Designing a nanobody against a bacterial C_GCAxxG_C_C family protein

The target is a bacterial C_GCAxxG_C_C family protein with this sequence: MQNPKIQAAFKKAFTLYEGKETPHRSCGICLAETFNLETKPYQSLRKGGITGEGQCGAIKAGELVLGEIFGDPSPTGKVTQKLQKAILRFNELYKQELDFGNSESIICNSLTGQFAEFHSTERHSFCTNLASGVAKIIAQILDEFGEDFEIKPIK

The starting nanobody, numbered sequentially along its chain, is: QVQLVESGGGVVQTGDSLMLSCTVSGHDLKYYSAGWFRQTPRKQREFVAAIRNYDGKTIYGNSVKGRFTVSRDNAKNMVYLRMNSLKPEDTAVYFCAVHFGGLKHPGDPEYYDYWGQGTQVTVSS

Predicted complex (target, then binder):
Amino acid sequence: MQNPKIQAAFKKAFTLYEGKETPHRSCGICLAETFNLETKPYQSLRKGGITGEGQCGAIKAGELVLGEIFGDPSPTGKVTQKLQKAILRFNELYKQELDFGNSESIICNSLTGQFAEFHSTERHSFCTNLASGVAKIIAQILDEFGEDFEIKPIK
Amino acid sequence: QVQLVESGGGVVQTGDSLMLSCTVSGHDLKYYSAGWFRQTPRKQREFVAAIRNYDGKTIYGNSVKGRFTVSRDNAKNMVYLRMNSLKPEDTAVYFCAVHFGGLKHPGDPEYYDYWGQGTQVTVSS
């Protein structure tokens, strides 16, 4: 691990999701807070888009974080080259690096359904690791792109 | 910075048991899945065993399955390899390694982020 900010992103997301040292943050919220973004828009990503039928909220939040950082601020702007490259890299890295356990998909119900109980320690630990892995991948992409970023302390 | 230091290596006889330890410092072990690899002078690194961070699932290389046991103690920041029924073919330098996250590719040395310096195990006939 060459950039200490990448490790810091993993550890911050881990602490936020785990909920032992600070109150628990749900997957999408965890990602937004890790990268110092407003968390309210990420509320709908909880539990796979609330219903469990959507993608893992952490993975979807990773896309939104990249959009926030690399997207054109104008609503009539075009897809920026950096955003396009960042999204392609993100798709490659999360498929290559993330441990989905026994799930063959990133749909929340599939990922969490491999555990007997949603409110189990096992599912919580799995999702803690998954959210942290997404944060690590986002930080890795920012580093590869030469983007300056900060991992601020948890409030 | 994460540092890994292996210990417990030495010279033993065929059929003996030996326990290797890996001390992880600088970061909390709970973030990491851990693996053990071994290398002889004439062969590539061989995957020995790994243990996943979030549930403790273990995976073993075919040549050691049933004889070796990997375990971890997060409170002590330690990873262990208990080696039973040792054979001359187990003679190697044993390395501890860790990966930030789960165990997607436990047998791939490039998957692991940090490595120890290794400890020699020699099994005499």

All structures and effects here are expectations from a computer model, and real binding may differ.

The first step changes the binder's Ala34 to Ser and Arg52 to Asn, and is predicted to destabilize the complex greatly. Ala34, in CDR1, has no steady contact, while Arg52, in CDR2, forms a salt bridge with target Asp99. Shorter, neutral Asn cannot supply that charge, a plausible reason why no reliable binding position emerges. The starting design remains the baseline.

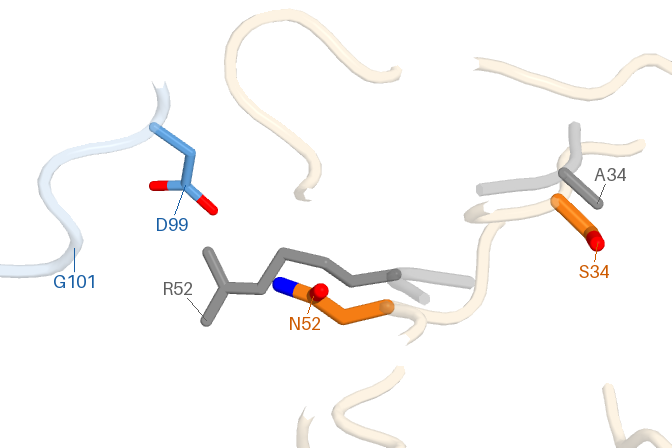
Arg52 to Asn and Ala34 to Ser with target Asp99 and Gly101, showing old side chains in gray, new ones in orange and target residues in blue. Here and below, any dashes link polar atoms that lie close in one sampled model; a bond that most other predictions lack is treated as absent in the text.

Changing Tyr31 to Trp and Asn53 to Arg ranks far worse. In CDR1, Tyr31 rests against target Phe10, Lys11 and Phe14; in CDR2, Asn53 hydrogen bonds to target Asn129. Both replacements are larger and might crowd these sites, but the variant cannot be placed with confidence.

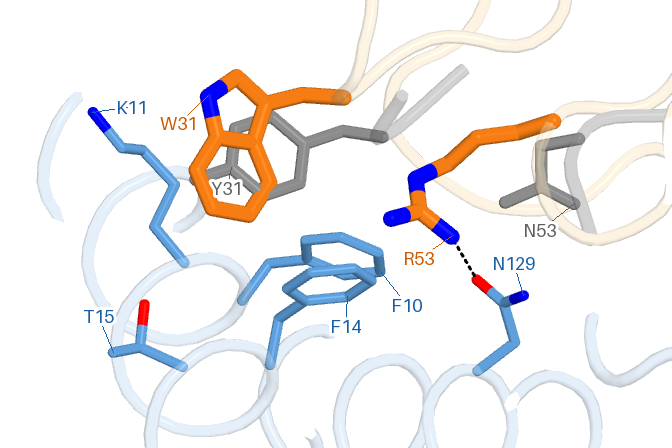
Tyr31 to Trp and Asn53 to Arg with target Phe10, Lys11, Phe14 and Asn129.

With Tyr54 to Phe alone, predicted affinity decreases sharply. The CDR2 tyrosine lies against target Asp99, Ser125, Phe126 and Asn129 and hydrogen bonds to Asp99. Phe lacks only the hydroxyl, yet the binding position becomes uncertain, suggesting that this polar tip helps anchor the loop.

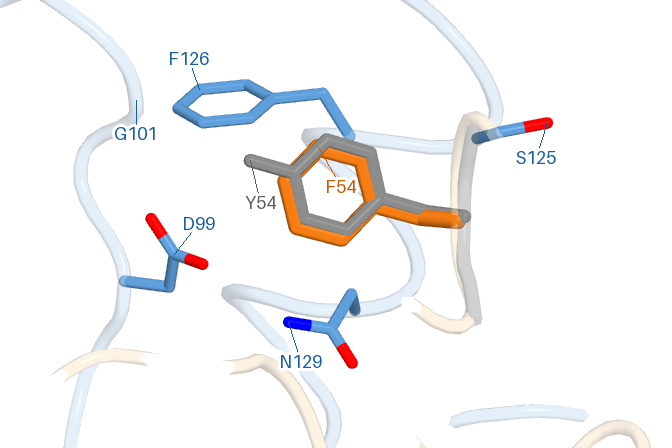
Tyr54 to Phe with target Asp99, Ser125, Phe126 and Asn129.

Tyr31 to Lys is predicted to be very harmful, leaving no dependable model of the complex. A positive charge probably suits neither the greasy rings of target Phe10 and Phe14 nor the like charge of target Lys11.

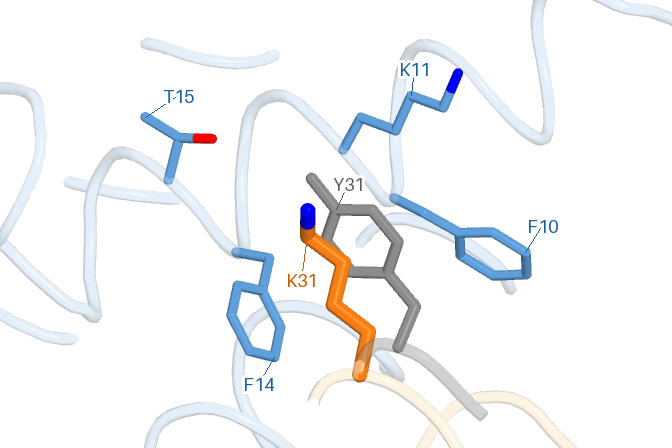
Tyr31 to Lys with target Phe10, Lys11 and Phe14.

The next step, His27 to Tyr with Tyr114 to Thr, ranks worse. Both original residues, in CDR1 and CDR3 respectively, hydrogen bond to target Gln7. Tyr27 still touches Gln7 but forms no such bond, and the small Thr114 loses steady contact. Leaving this glutamine without those partners may explain the decline.

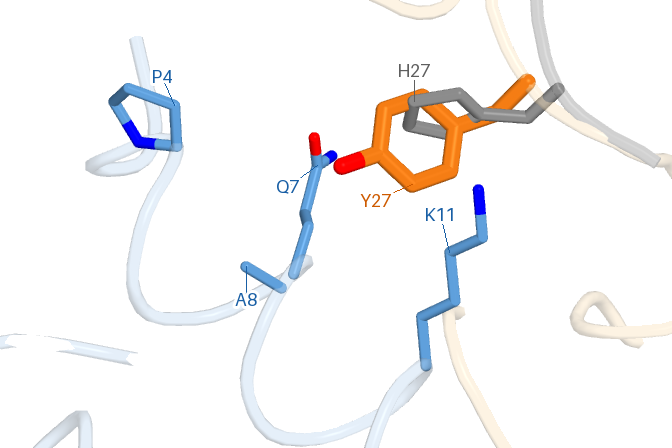
His27 to Tyr with target Pro4, Gln7 and Lys11.

A variant with Tyr31 to Phe and Asp113 to Leu is predicted to bind much more weakly, and its placement is uncertain. Phe retains a ring for the target's Phe10 and Phe14 patch, but Leu removes the charge behind a CDR3 salt bridge to target Lys136. That loss is a reasonable suspect, though the changes are not tested separately.

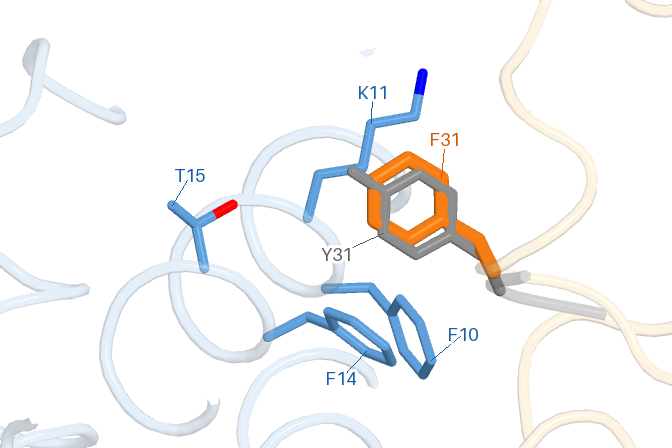
Tyr31 to Phe with target Phe10, Lys11 and Phe14.

Lys30 to Arg together with Tyr54 to Glu is predicted to destabilize the complex severely. Lys30 lies against target Phe14 and pairs with target Glu18, roles Arg could in principle fill. Glu54 would put a negative charge near target Asp99 while removing the ring, although no trustworthy structure confirms this explanation.

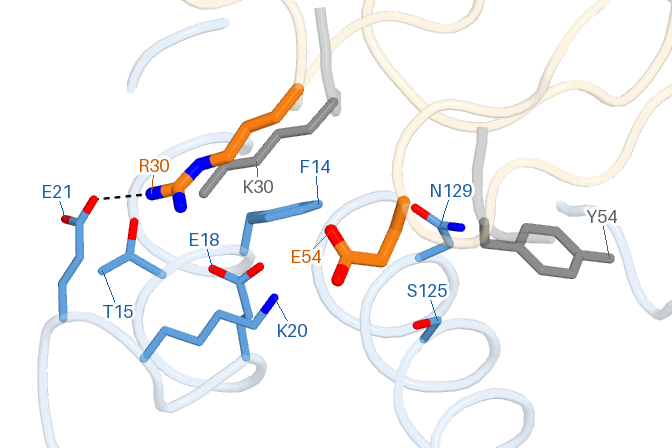
Tyr54 to Glu and Lys30 to Arg with target Phe14, Glu18, Ser125 and Asn129.

For Tyr32 to Leu, predicted affinity increases greatly, and this variant becomes the baseline. Neither residue at this CDR1 position steadily touches the target. Elsewhere, binder Tyr111 gains a hydrogen bond to the backbone of target Glu97, and binder Phe100 leaves target Lys11. The same shifts accompany the weaker-ranking His27 and Tyr114 variant, so contacts do not explain the gain. Leu may instead alter how the loops settle.

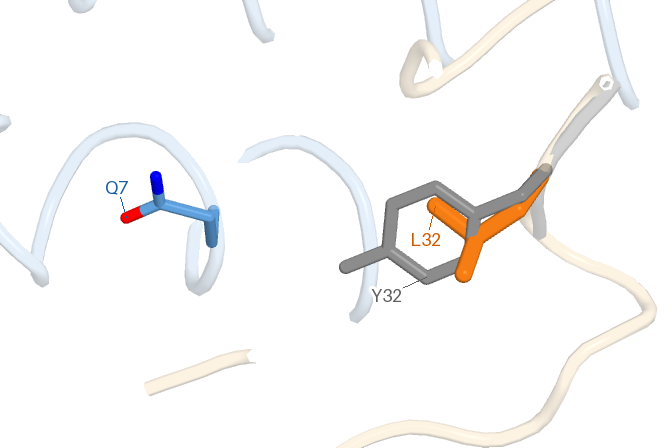
Tyr32 to Leu with target Gln7.

In CDR3, Leu103 to Gly with Tyr111 to Ile ranks far worse. Leu103 loses its backbone hydrogen bond to target Asp99, perhaps because glycine loosens the loop. Ile111 has no hydroxyl to offer the backbone of target Glu97. Binder His105 also releases target Gln96, consistent with a wider loss of grip.

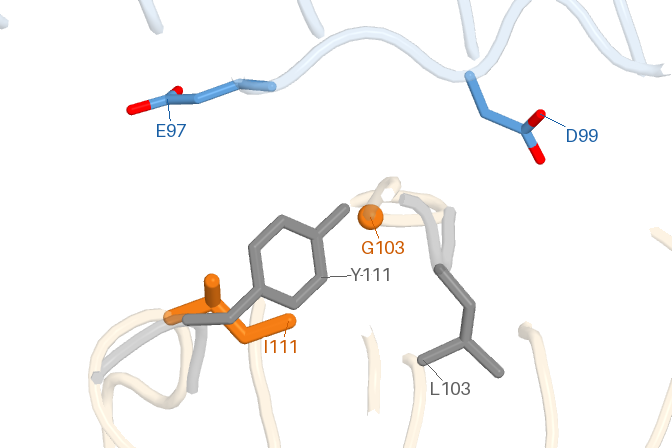
Leu103 to Gly and Tyr111 to Ile with target Glu97 and Asp99.

Changing the binder's Phe100 to His is predicted to be strongly harmful. This CDR3 phenylalanine contacts target Gln7, Phe10 and Lys136, with a backbone hydrogen bond to Lys136. His still touches Phe10 and Lys136 but gives up the rest, and binder His27 loses contact with target Lys11. A smaller, more polar ring apparently fills this site less well.

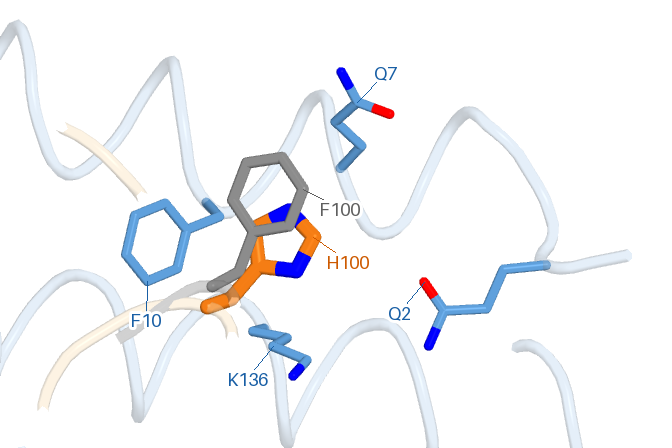
Binder Phe100 to His with target Gln7, Phe10 and Lys136.

Predicted affinity decreases steeply with Tyr54 to Val and Asp113 to Glu. Glu113 preserves the salt bridge to target Lys136. Val54 touches target Phe14, Ser125 and Asn129 but no longer reaches Asp99 or Phe126, making the missing tyrosine the likelier cause.

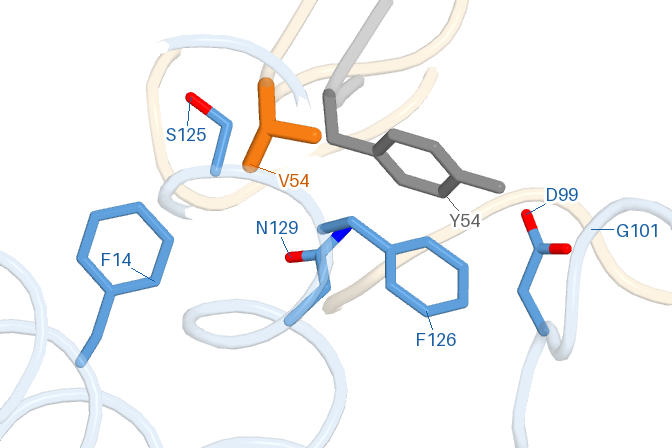
Tyr54 to Val with target Phe14, Asp99, Ser125, Phe126 and Asn129.

Pairing Arg52 to Asn with Lys104 to Arg is predicted to make binding much weaker. Asn52 reduces the salt bridge with target Asp99 to a hydrogen bond. In CDR3, Arg104 retains contact with target Glu97 and Leu98, trading Gln96 for the target's Phe100 and Lys95 backbone. Meanwhile, binder Phe100 and Leu103 lose their backbone hydrogen bonds, so the new contacts seem a poor exchange.

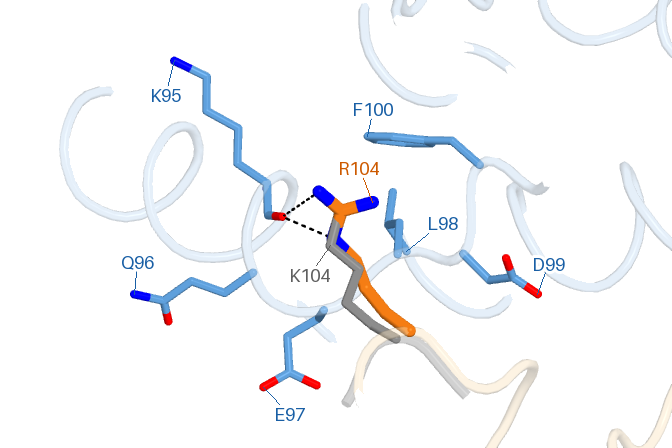
Lys104 to Arg with target residues Lys95 through Phe100.

Tyr31 to Leu with the binder's His99 to Arg ranks better, and both enter the baseline. Leu31 keeps the contacts with target Phe10, Lys11 and Phe14, so this patch can accept a nonaromatic hydrophobic group. In CDR3, His99 only grazes target Lys136, and Arg brings a like charge close to it. Binder Phe100 also loses its hydrogen bond to Lys136. These contacts offer no clear reason for the improvement, and neither change can be credited alone.

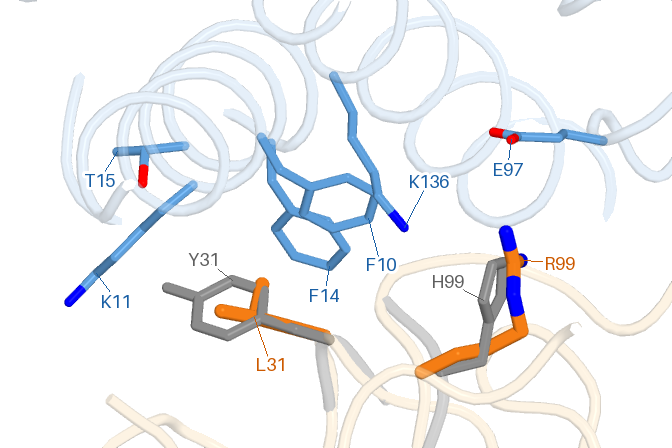
Tyr31 to Leu and His99 to Arg with target Phe10, Lys11, Phe14, Glu97 and Lys136.

His105 to Arg with Asp113 to Glu is predicted to stabilize the complex, and both are carried forward. In CDR3, Arg105 keeps the hydrogen bond to the backbone of target Gln96 and adds a salt bridge to target Glu97. Glu113 still pairs with target Lys136. Binder Phe100 regains its backbone bond to Lys136, while binder Gly102 loses one to target Asn129. The added charge pair may help, but its effect is not isolated.

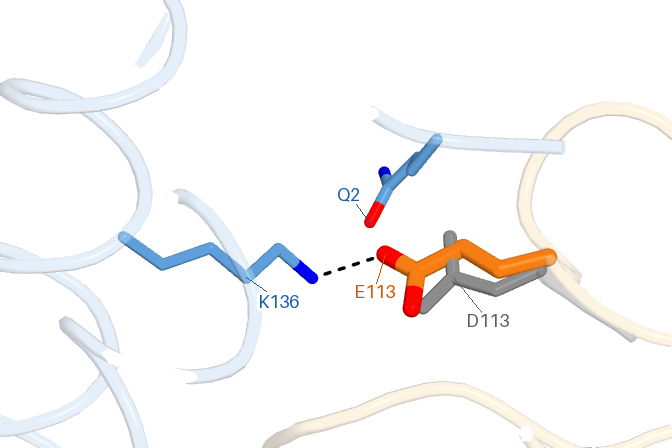
Asp113 to Glu with target Gln2 and Lys136.

Returning Leu31 to Tyr while changing Tyr54 to Lys ranks far worse, with no convincing placement. Tyr31 fits the target's hydrophobic patch in earlier baselines, so suspicion falls on Lys54. It could complement the charge of target Asp99 but cannot reproduce the ring's broad contact with Ser125, Phe126 and Asn129.

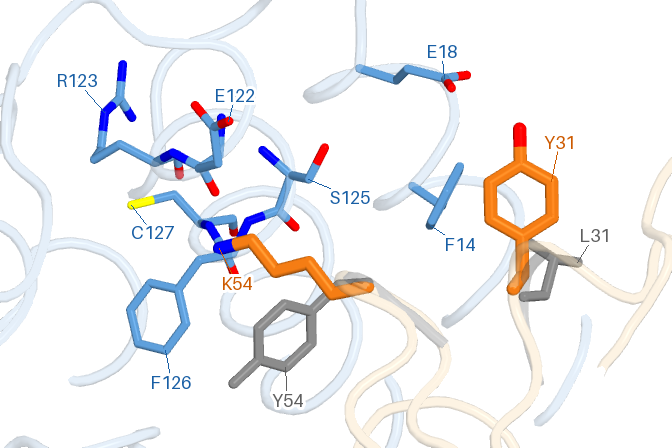
Tyr54 to Lys and Leu31 to Tyr, overlaid on the earlier design's position, with target Phe14, Glu18, Ser125 and Phe126.

Lys104 to Tyr with Tyr114 to Trp is predicted to be highly harmful. In the baseline, Lys104 lies along target Glu97 and Leu98, and Tyr114 hydrogen bonds to target Gln7. Bulkier rings, a lost charge or a lost hydroxyl could each matter, but the complex is too uncertain to distinguish them.

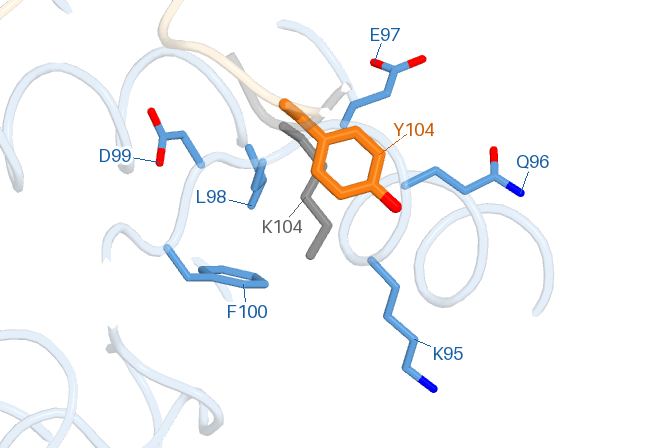
Lys104 to Tyr with target Gln96, Glu97 and Leu98.

The best design carries Tyr31 to Leu, Tyr32 to Leu, His99 to Arg, His105 to Arg and Asp113 to Glu. It ranks far better than the start, with a confidently modelled interface in which binder Arg99 also pairs with target Glu97. Its sequence is: QVQLVESGGGVVQTGDSLMLSCTVSGHDLKLLSAGWFRQTPRKQREFVAAIRNYDGKTIYGNSVKGRFTVSRDNAKNMVYLRMNSLKPEDTAVYFCAVRFGGLKRPGDPEYYEYWGQGTQVTVSS

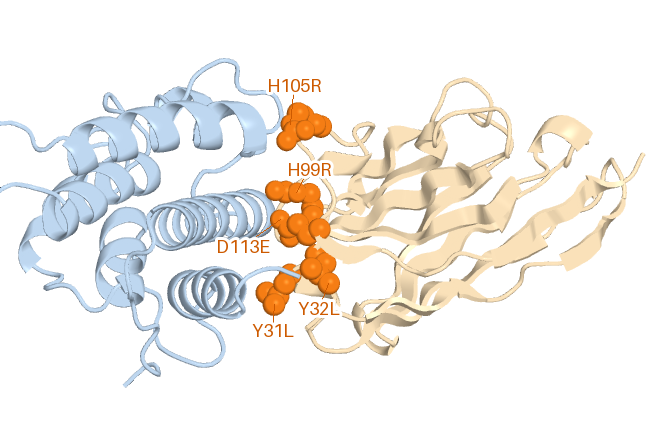
The final complex, with the target in pale blue, the binder in pale orange and side chains that differ from the start as orange spheres.

The predictions favor hydrophobic binder residues against the target's Phe10 and Phe14 patch, with Leu or Tyr at 31 and Phe at 100, plus Leu at 32 away from direct contact. They favor Tyr54 and Arg52 at target Asp99, Arg99 and Arg105 near target Glu97, and an acidic residue at 113 for target Lys136. The best-ranked design also keeps Lys30 for target Glu18, Leu103 and Lys104 along the target's Glu97 to Asp99 stretch, and hydrogen bonds from His27 and Tyr114 to target Gln7, Asn53 to target Asn129, and Tyr111 to target Glu97. Support for many of these comes only from paired changes. The clearest things to avoid are Lys at 31, His at 100 and replacing Tyr54, where even losing the hydroxyl is predicted to weaken binding greatly.